Recognition of a Protein Kinase Domain by a Helical Minibinder

The surface covered by the binder is a patch of beta strands and adjoining loops on a protein kinase domain-containing protein. Aromatic and aliphatic side chains form its middle, and arginines and a lysine lie around them.

Target sequence: MIRLKQLLFEMTDSEIRRIEKKIDNSEFRYIGHGDNGRVYKINDEDLVFKITTSTDEIEVAQRIQNKISEYSTFIPVFYVGNLSKYQNVIVMSNAEKLTYKLKQNIDQLVDEFKTYSYEQGGEVSLFDFIQTIEPNRFNDVVINFINALQTDINKLNILDIELDLDFKSDNIMLWNGKLVMIDW

Starting binder, 72 residues: SLEDFMEDEYGIDLDDIEFWNALQDFAIKASKKYPGYLPLPELFGPEGEKYLKDPEIRKALEKFLKEWKAKQ

Co-folded model of the target and the binder:
């Protein structure tokens, strides 16, 4: 039987108020930071929230909010705006850290891409690089993720949304068994 | 800043997730007795300097920091 939470693609107003009350009461734990903000796990919820100083990060979050299937390489974003006494809040799914093997595979791919890009004069895309590597040299999950990510980036670029995305293992996690970007 | 003070004077690792959550627990517990203690997101903002400026709060913070460091 499919659980109700697995069927929900958006948070209801009632659910937003529930998590807001938890945030009001400091029912959350710090779990890390990105370049522009800090991330907190909401107690007894499969959700995190981030408070950010970046207007660009907010703009991207607003575009992908409640569009999980359209932007499937990004962690699901459910709410963007002011929440509790905090401004510039992004509420998103909780995710799991990469396995050691996936992290290593991504780190090695990034290192080789940087070398290849340098040798090619610095104007080579990650997508172009992965077309040059031998089959099965990297985990197919990682290669498929990069291809899907390029598609999602192109959708945002067509909308004139500036994306300063850093592809590195620190910005990638597992959500429902698939790779997602958690920082943009 | 509060972060600079804690790093420079007490050697706090600002990437230590356990430290930040211990600091939040300290602040929540202290807020029951002393208005002016702040939850963690506010500590990262400009309001966090209040922990340095208020002598009573600063004394309590430094006691917490010494105890935290002693456990490491």
């Amino acid at each position: 039987m499919i659980r109700l939470k697995q069927l929900l693609f958006e948070m209801t107003d009632s659910e937003i108020r529930r998590i807001e009350k938890k945030i009001d009461n400091s029912e959350f734990r710090y779990i890390g930071h990105g370049d522009n903000g800090r991330v907190y796990k909401i107690n007894d919820e499969d959700l995190v929230f981030k408070i950010t100083t970046s207007t660009d990060e907010i703009e991207v979050a607003q575009r992908i909010q409640n569009k999980i299937s359209e932007y499937s390489t990004f962690i699901p974003v459910f709410y963007v705006g002011n929440l509790s006494k905090y401004q510039n809040v992004i509420v998103m799914s909780n995710a799991e850290k990469l396995t050691y093997k996936l992290k290593q595979n991504i780190d090695q791919l990034v290192d080789e891409f940087k070398t290849y890009s340098y040798e090619q004069g610095g104007e080579v895309s990650l997508f172009d690089f992965i077309q040059t590597i031998e089959p099965n040299r990297f985990n197919d999950v990682v290669i498929n993720f990069i291809n899907a990510l390029q598609t999602d980036i192109n959708k945002l670029n067509i909308l004139d949304i500036e994306l300063d995305l850093d592809f590195k293992s620190d910005n990638i996690m597992l959500w429902n068994g698939k790779l997602v970007m958690i920082d943009w | 800043s509060l972060e600079d003070f804690m790093e420079d004077e007490y050697g706090i690792d600002l990437d230590d997730i356990e430290f930040w959550n211990a600091l939040q627990d300290f602040a929540i517990k202290a807020s029951k007795k002393y208005p002016g203690y702040l939850p963690l997101p506010e500590l990262f903002g400009p309001e966090g300097e209040k922990y340095l400026k208020d002598p009573e709060i600063r004394k309590a913070l430094e006691k917490f920091l010494k105890e935290w460091k002693a456990k490491q």

The binder's second helix lies along the target's Ser26 to Ile31, its third meets target Tyr40, Lys85 and Tyr86, and its first reaches target Arg38. All structures here are computed, and the effect of each change is inferred from a model's assessment of the interface, with nothing measured. Every change is made in the binder, and each variant is compared with the incumbent, the best design so far.

1. Asn21 to Asp, Gln24 to Glu and Leu40 to Val are made together. Asn21 and Gln24 hydrogen-bond to the target backbone at Tyr30 and Phe28, respectively, while Leu40 rests on target Tyr30 and Tyr40. The combination appears, in prediction, to impair binding severely, and no reliable pose emerges. Carboxylates cannot donate hydrogen bonds as amides do, and valine has less reach than leucine, but the blame cannot be apportioned.

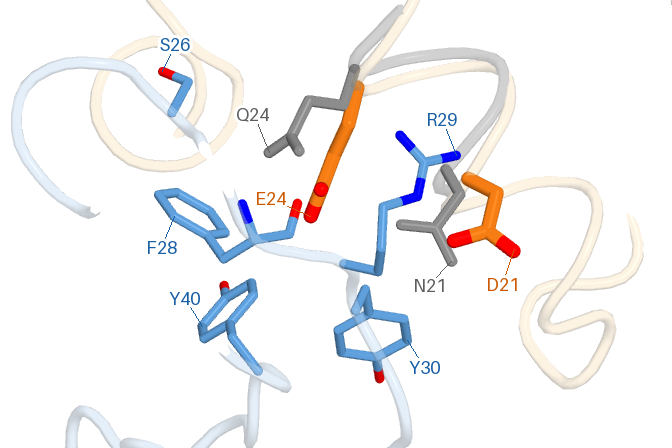
Gln24 to Glu and Asn21 to Asp, laid onto the earlier pose near target Phe28, Arg29 and Tyr30, with old side chains gray, new ones orange and target residues blue. Each close-up shows one of several predicted models, with close polar atoms joined by dashes; the text counts only contacts that most of the models share.

2. Glu3 to Leu replaces the first helix's salt-bridge partner for target Arg38. Introduced into the incumbent, it produces a predicted loss in binding. The model cannot place this variant with confidence. A hydrocarbon side chain offers a guanidinium group neither charge nor hydrogen bonds, which may explain the loss.

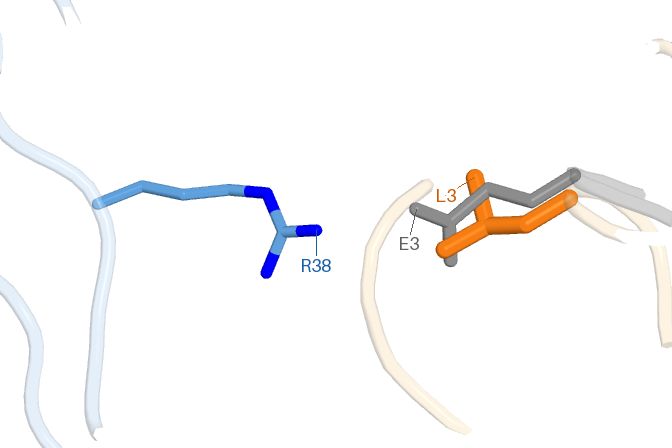
Glu3 to Leu, with target Arg38.

3. Asn21 to Lys alters a second-helix residue that lies against target Arg29 and Tyr30 and bonds to the latter's backbone. The change greatly weakens predicted binding, leaving the pose uncertain. Lysine probably cannot reproduce the short amide's hydrogen bond, and it would bring a positive charge near the arginine.

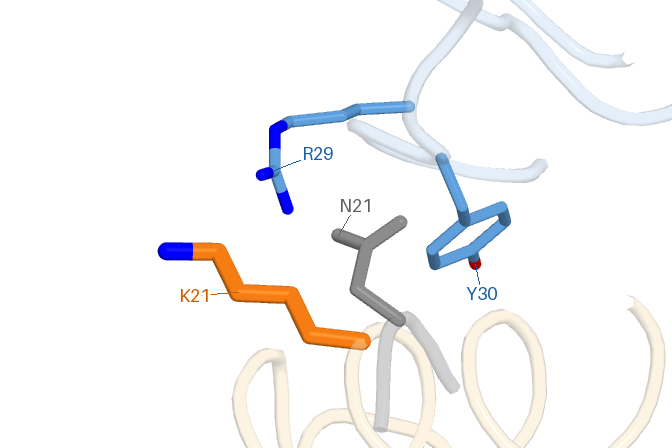
Asn21 to Lys, with target Arg29 and Tyr30.

4. Trp20 to Met, Gln24 to His and Glu42 to Phe are combined. Trp20 touches target Tyr30, Gln24 engages target Phe28, and Glu42 lies against target Lys85 and Tyr86, forming a salt bridge with the lysine. The computed outcome, relative to the incumbent, is a large gain, and all three changes are carried forward. His24 packs against both Ser26 and Phe28 of the target and hydrogen-bonds to the backbone of each. Met20 and Phe42 keep their predecessors' neighbors, although the salt bridge goes and binder Leu40 loses touch with target Tyr30. The histidine's wider engagement is a plausible cause, but no variant isolates it.

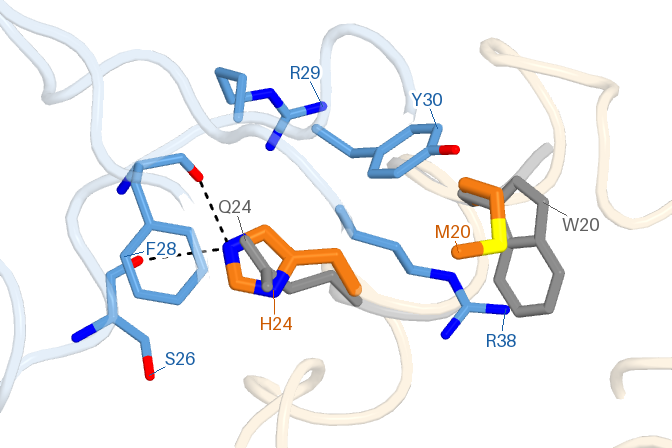
Gln24 to His and Trp20 to Met, with target Ser26, Phe28 and Tyr30.

5. Glu3 to Ser and Phe44 to Ala shorten two residues that contact target Arg38, while Leu40 to Ile reshapes one resting on target Tyr40. The set appears to impair modelled binding heavily. The pose shifts: Ile40 now also reaches target Phe28, Phe49 and Tyr86, and Asn21 hydrogen-bonds to target Arg29. However, Ser3 and Ala44 make no lasting contact, His24 loses its backbone bonds, and Pro41 leaves target Phe28. The new contacts seem a poor exchange for the old.

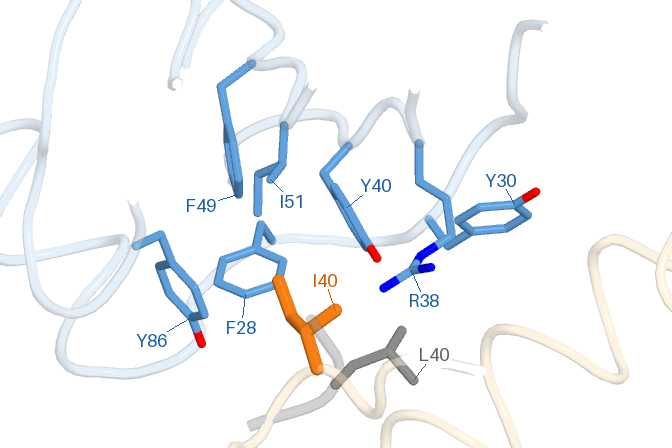
Leu40 to Ile, with target Phe28, Tyr40, Phe49 and Tyr86.

6. Glu3 to Gln removes the charge from the residue paired with target Arg38. Introduced into the incumbent, it produces essentially no net change in predicted binding and is not retained. Gln3 hydrogen-bonds to the same arginine. Taken with the leucine result, this suggests that a polar partner matters here more than a negative charge.

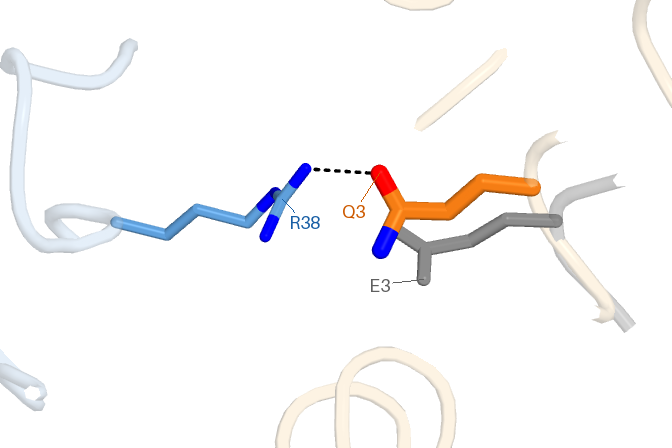
Glu3 to Gln, with target Arg38.

7. Asn21 to Tyr, His24 to Phe, Tyr37 to His and Phe44 to Glu are introduced together. The first two positions bond to the target backbone, Tyr37 hydrogen-bonds from a loop to target Ser26, and Phe44 leans on target Arg38. The set sharply weakens computed binding and yields no dependable pose. A phenyl ring cannot make histidine's hydrogen bonds and tyrosine may crowd position 21, though any of the four changes could contribute.

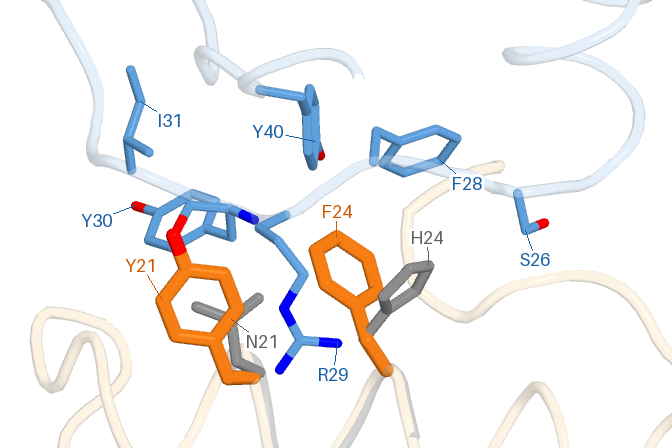
His24 to Phe and Asn21 to Tyr, laid onto the earlier pose near target Ser26, Phe28, Arg29 and Tyr30.

8. Pro39 to Trp changes the loop residue just before the third helix, which sits against target Lys85 and Tyr86. The predicted outcome against the incumbent is a large loss, with no well-defined complex. The indole may be too bulky, or the loop may depend on proline's restricted backbone.

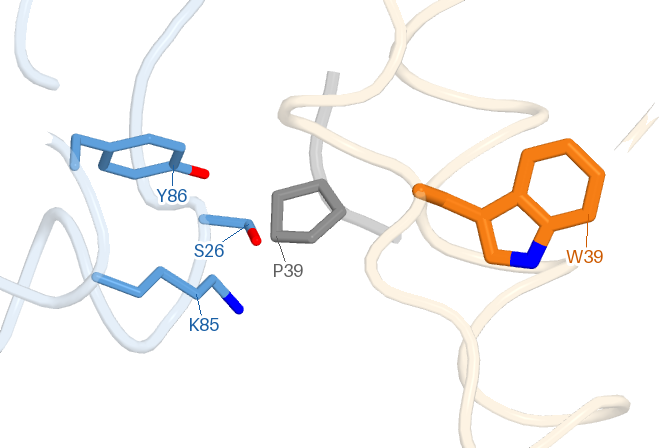
Pro39 to Trp, with target Ser26, Lys85 and Tyr86.

9. Glu3 to Gln, Asp15 to Asn, Phe42 to Glu and Phe44 to Met are combined. Glu3 and Phe44 contact target Arg38, the loop residue Asp15 hydrogen-bonds to target His33, and Phe42 lies on target Lys85 and Tyr86. These changes appear to improve predicted binding, and all four enter the incumbent. Glu42 restores the salt bridge to Lys85, Gln3 hydrogen-bonds to Arg38, and Met44 packs against it, while Asn15 has no consistent partner. Since Gln3 alone was neutral, the gain probably involves the other changes, perhaps the recovered ion pair.

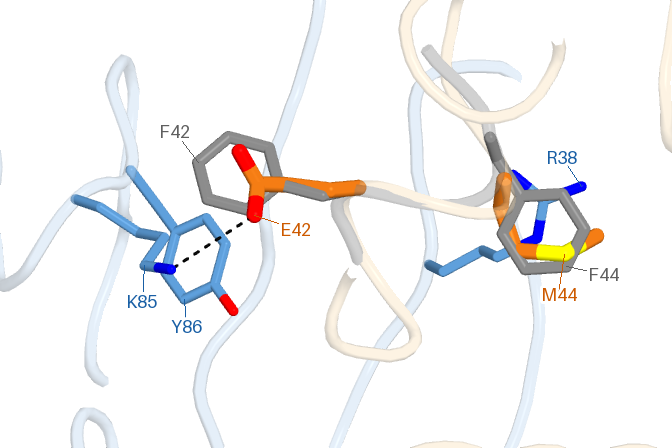
Phe42 to Glu and Phe44 to Met, with target Arg38, Lys85 and Tyr86.

10. Leu23 to Pro, His24 to Asp, Pro39 to His and Lys53 to Asp are made at once. His24 holds the target backbone at Ser26 and Phe28, Pro39 only grazes the target, and the other two have no regular contact with it. Introduced into the incumbent, they produce a large loss in expected binding, and the pose is unresolved. Proline could disrupt the second helix, and aspartate lacks the histidine's ring and donor group, but these effects cannot be separated.

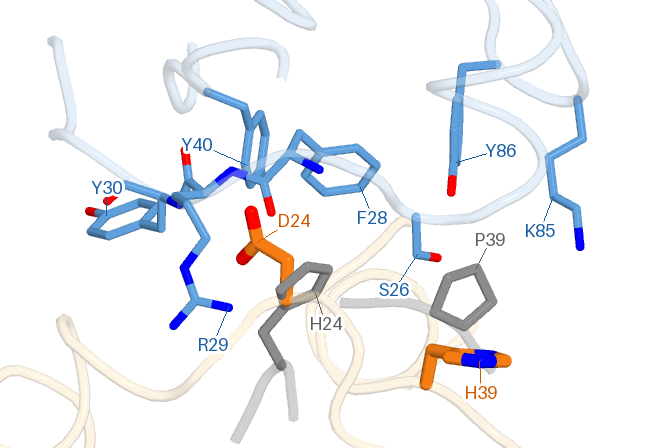
His24 to Asp and Pro39 to His, laid onto the earlier pose near target Ser26, Phe28, Lys85 and Tyr86.

11. Tyr37 to Phe removes a hydroxyl from a loop residue that, in this incumbent, has no persistent target contact. The change improves predicted binding and is kept. Phe37 also stays clear of the target, while binder Glu42 gains contact with target Tyr86. A subtle adjustment of the loop is possible, but the contacts do not establish a cause.

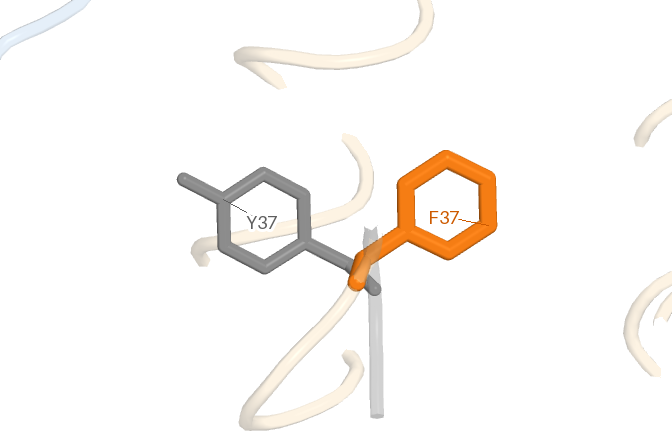
Tyr37 to Phe, with no target residue near enough to be drawn.

12. Asp25 to Ile replaces the second helix's salt-bridge partner for target Arg29. With the incumbent as the point of comparison, the modelled outcome is a large loss. Ile25 makes no sustained contact with the target, so the ion pair seems to be forfeited with nothing in return.

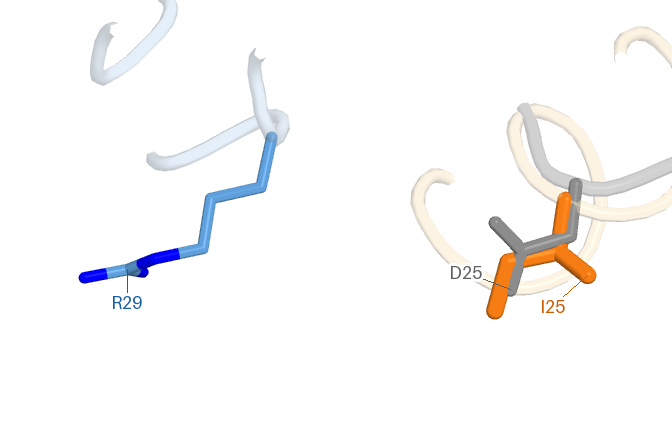
Asp25 to Ile, with target Arg29.

13. Gln3 to Arg, Asn21 to His, Asp25 to Tyr and Leu40 to Tyr alter residues that contact target Arg38, Tyr30, Arg29 and Tyr40, respectively. Together they appear to impair computed binding greatly, and no trustworthy pose results. Removing the Asp25 carboxylate could be enough, judging by the isoleucine variant, though the other changes may add to the damage.

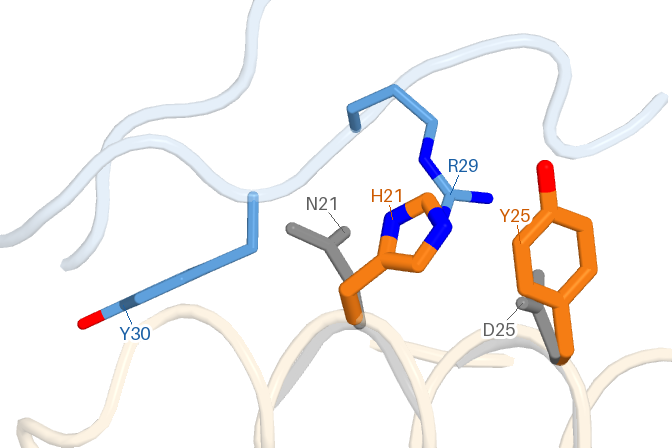
Asn21 to His and Asp25 to Tyr, laid onto the earlier pose near target Arg29 and Tyr30.

14. Asp25 to Gln puts a longer, neutral amide in place of the carboxylate paired with target Arg29. Introduced into the incumbent, it produces a large predicted loss in binding, and the binder's placement becomes uncertain. Polarity alone seems insufficient here, in contrast to position 3. Aspartate's charge, its short reach, or both are probably needed.

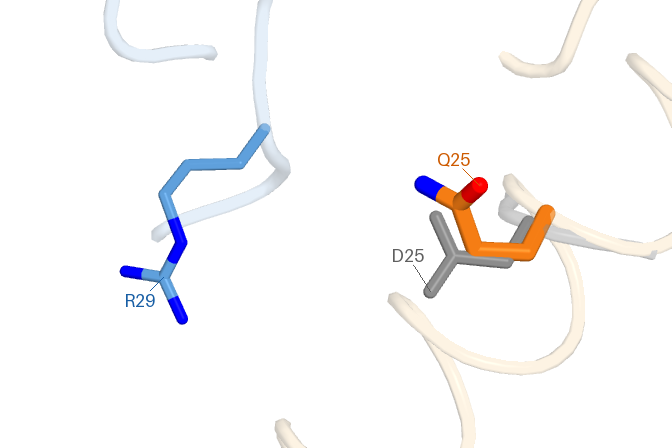
Asp25 to Gln, with target Arg29.

15. Pro41 to Met changes a third-helix residue nestled among target Phe28, Tyr40, Ile51 and Tyr86. It strongly weakens predicted binding. Met41 keeps those neighbors and adds target Phe49, and Asn15 touches target His33, but Met44 parts from target Arg38. The contacts alone do not explain so large a loss. Proline's compact, rigid ring may seat the helix better than a long, flexible chain.

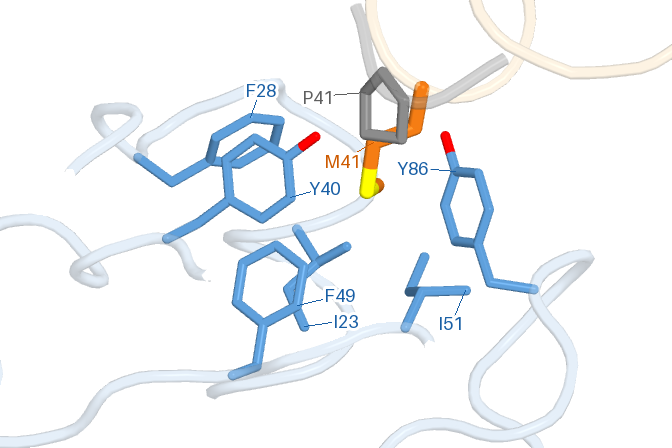
Pro41 to Met, with target Phe28, Tyr40, Phe49, Ile51 and Tyr86.

16. His24 to Ser, Asp25 to Tyr, Leu40 to Tyr and Glu42 to Asp are combined. His24 bonds to the target backbone, Asp25 and Glu42 pair with target Arg29 and Lys85, and Leu40 touches target Tyr40. The computed outcome beside the incumbent is a large loss, without a credible pose. The missing charge at position 25 is again a suspect, and the shorter side chains at 24 and 42 may fail to reach their partners.

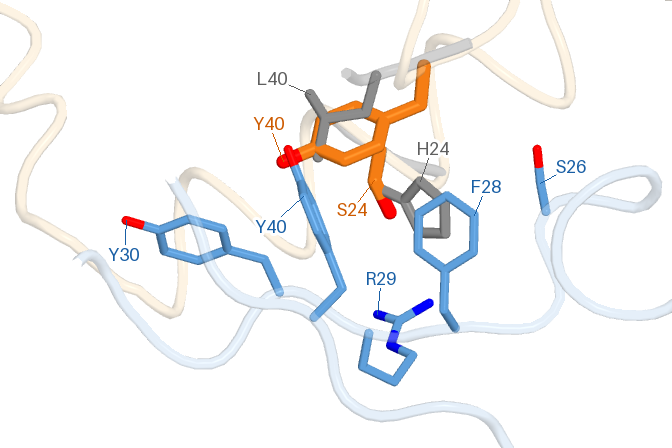
Leu40 to Tyr and His24 to Ser, laid onto the earlier pose near target Ser26, Phe28, Tyr30 and Tyr40.

17. Gln3 to Arg replaces the amide that hydrogen-bonds to target Arg38. The change appears to impair predicted binding and is set aside. Arg3 lies close to the target arginine, so repulsion between like charges is the likely reason.

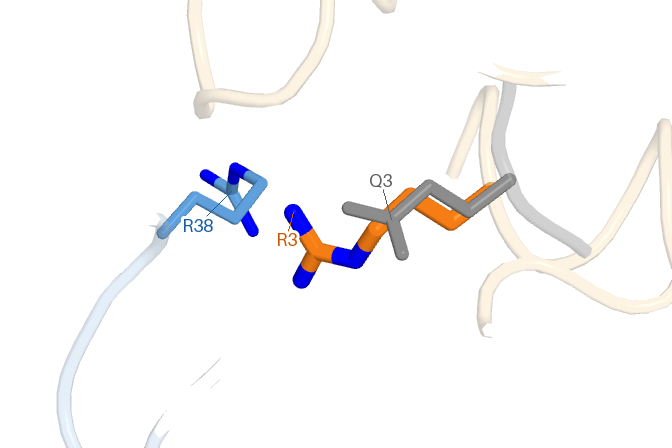
Gln3 to Arg, with target Arg38.

The best design overall is variant 11, which has a confidently modelled interface and is predicted to bind far better than the starting binder. It differs from the start by Glu3 to Gln, Asp15 to Asn, Trp20 to Met, Gln24 to His, Tyr37 to Phe and Phe44 to Met. In its model, Asn15 does hydrogen-bond to target His33.

Final binder: SLQDFMEDEYGIDLNDIEFMNALHDFAIKASKKYPGFLPLPELMGPEGEKYLKDPEIRKALEKFLKEWKAKQ

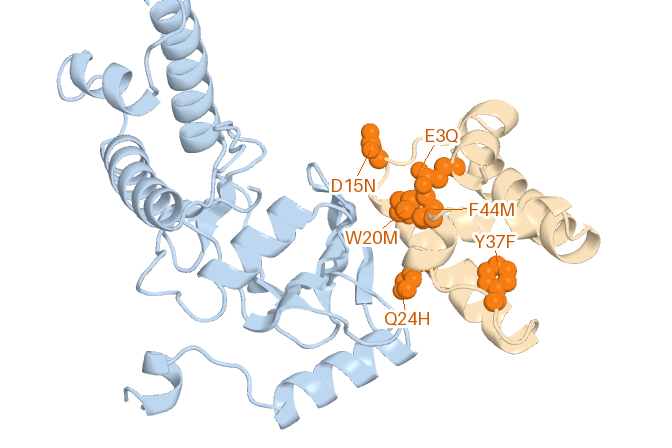
The whole final complex, with the target pale blue, the binder pale orange and the side chains that differ from the start shown as orange spheres.

Along the target's Ser26 to Tyr30 stretch, the predictions favor side chains that both pack and hydrogen-bond to the backbone: Asn at binder position 21 and His at 24, although the histidine's support comes from a combined change. Binder Ile17, Met20 and Ile28 supply nonpolar cover alongside. Against the target's Phe28, Tyr40, Ile51 and Tyr86, they favor a compact Pro41, preceded by Pro39 and Leu40. Away from direct contact, Phe is preferred to Tyr at binder position 37.

The target's basic residues differ in their predicted needs. Arg29 calls for aspartate at binder position 25. Arg38 accepts either Glu or Gln at position 3, with Met or Phe packing from position 44. Lys85 pairs with Glu42 in the best design, though that salt bridge appears dispensable. The predictions argue against positive charge beside the target's arginines, leucine at position 3, loss of the Asp25 carboxylate, and bulky replacements for Pro39 or Pro41, even one that touches more of the target.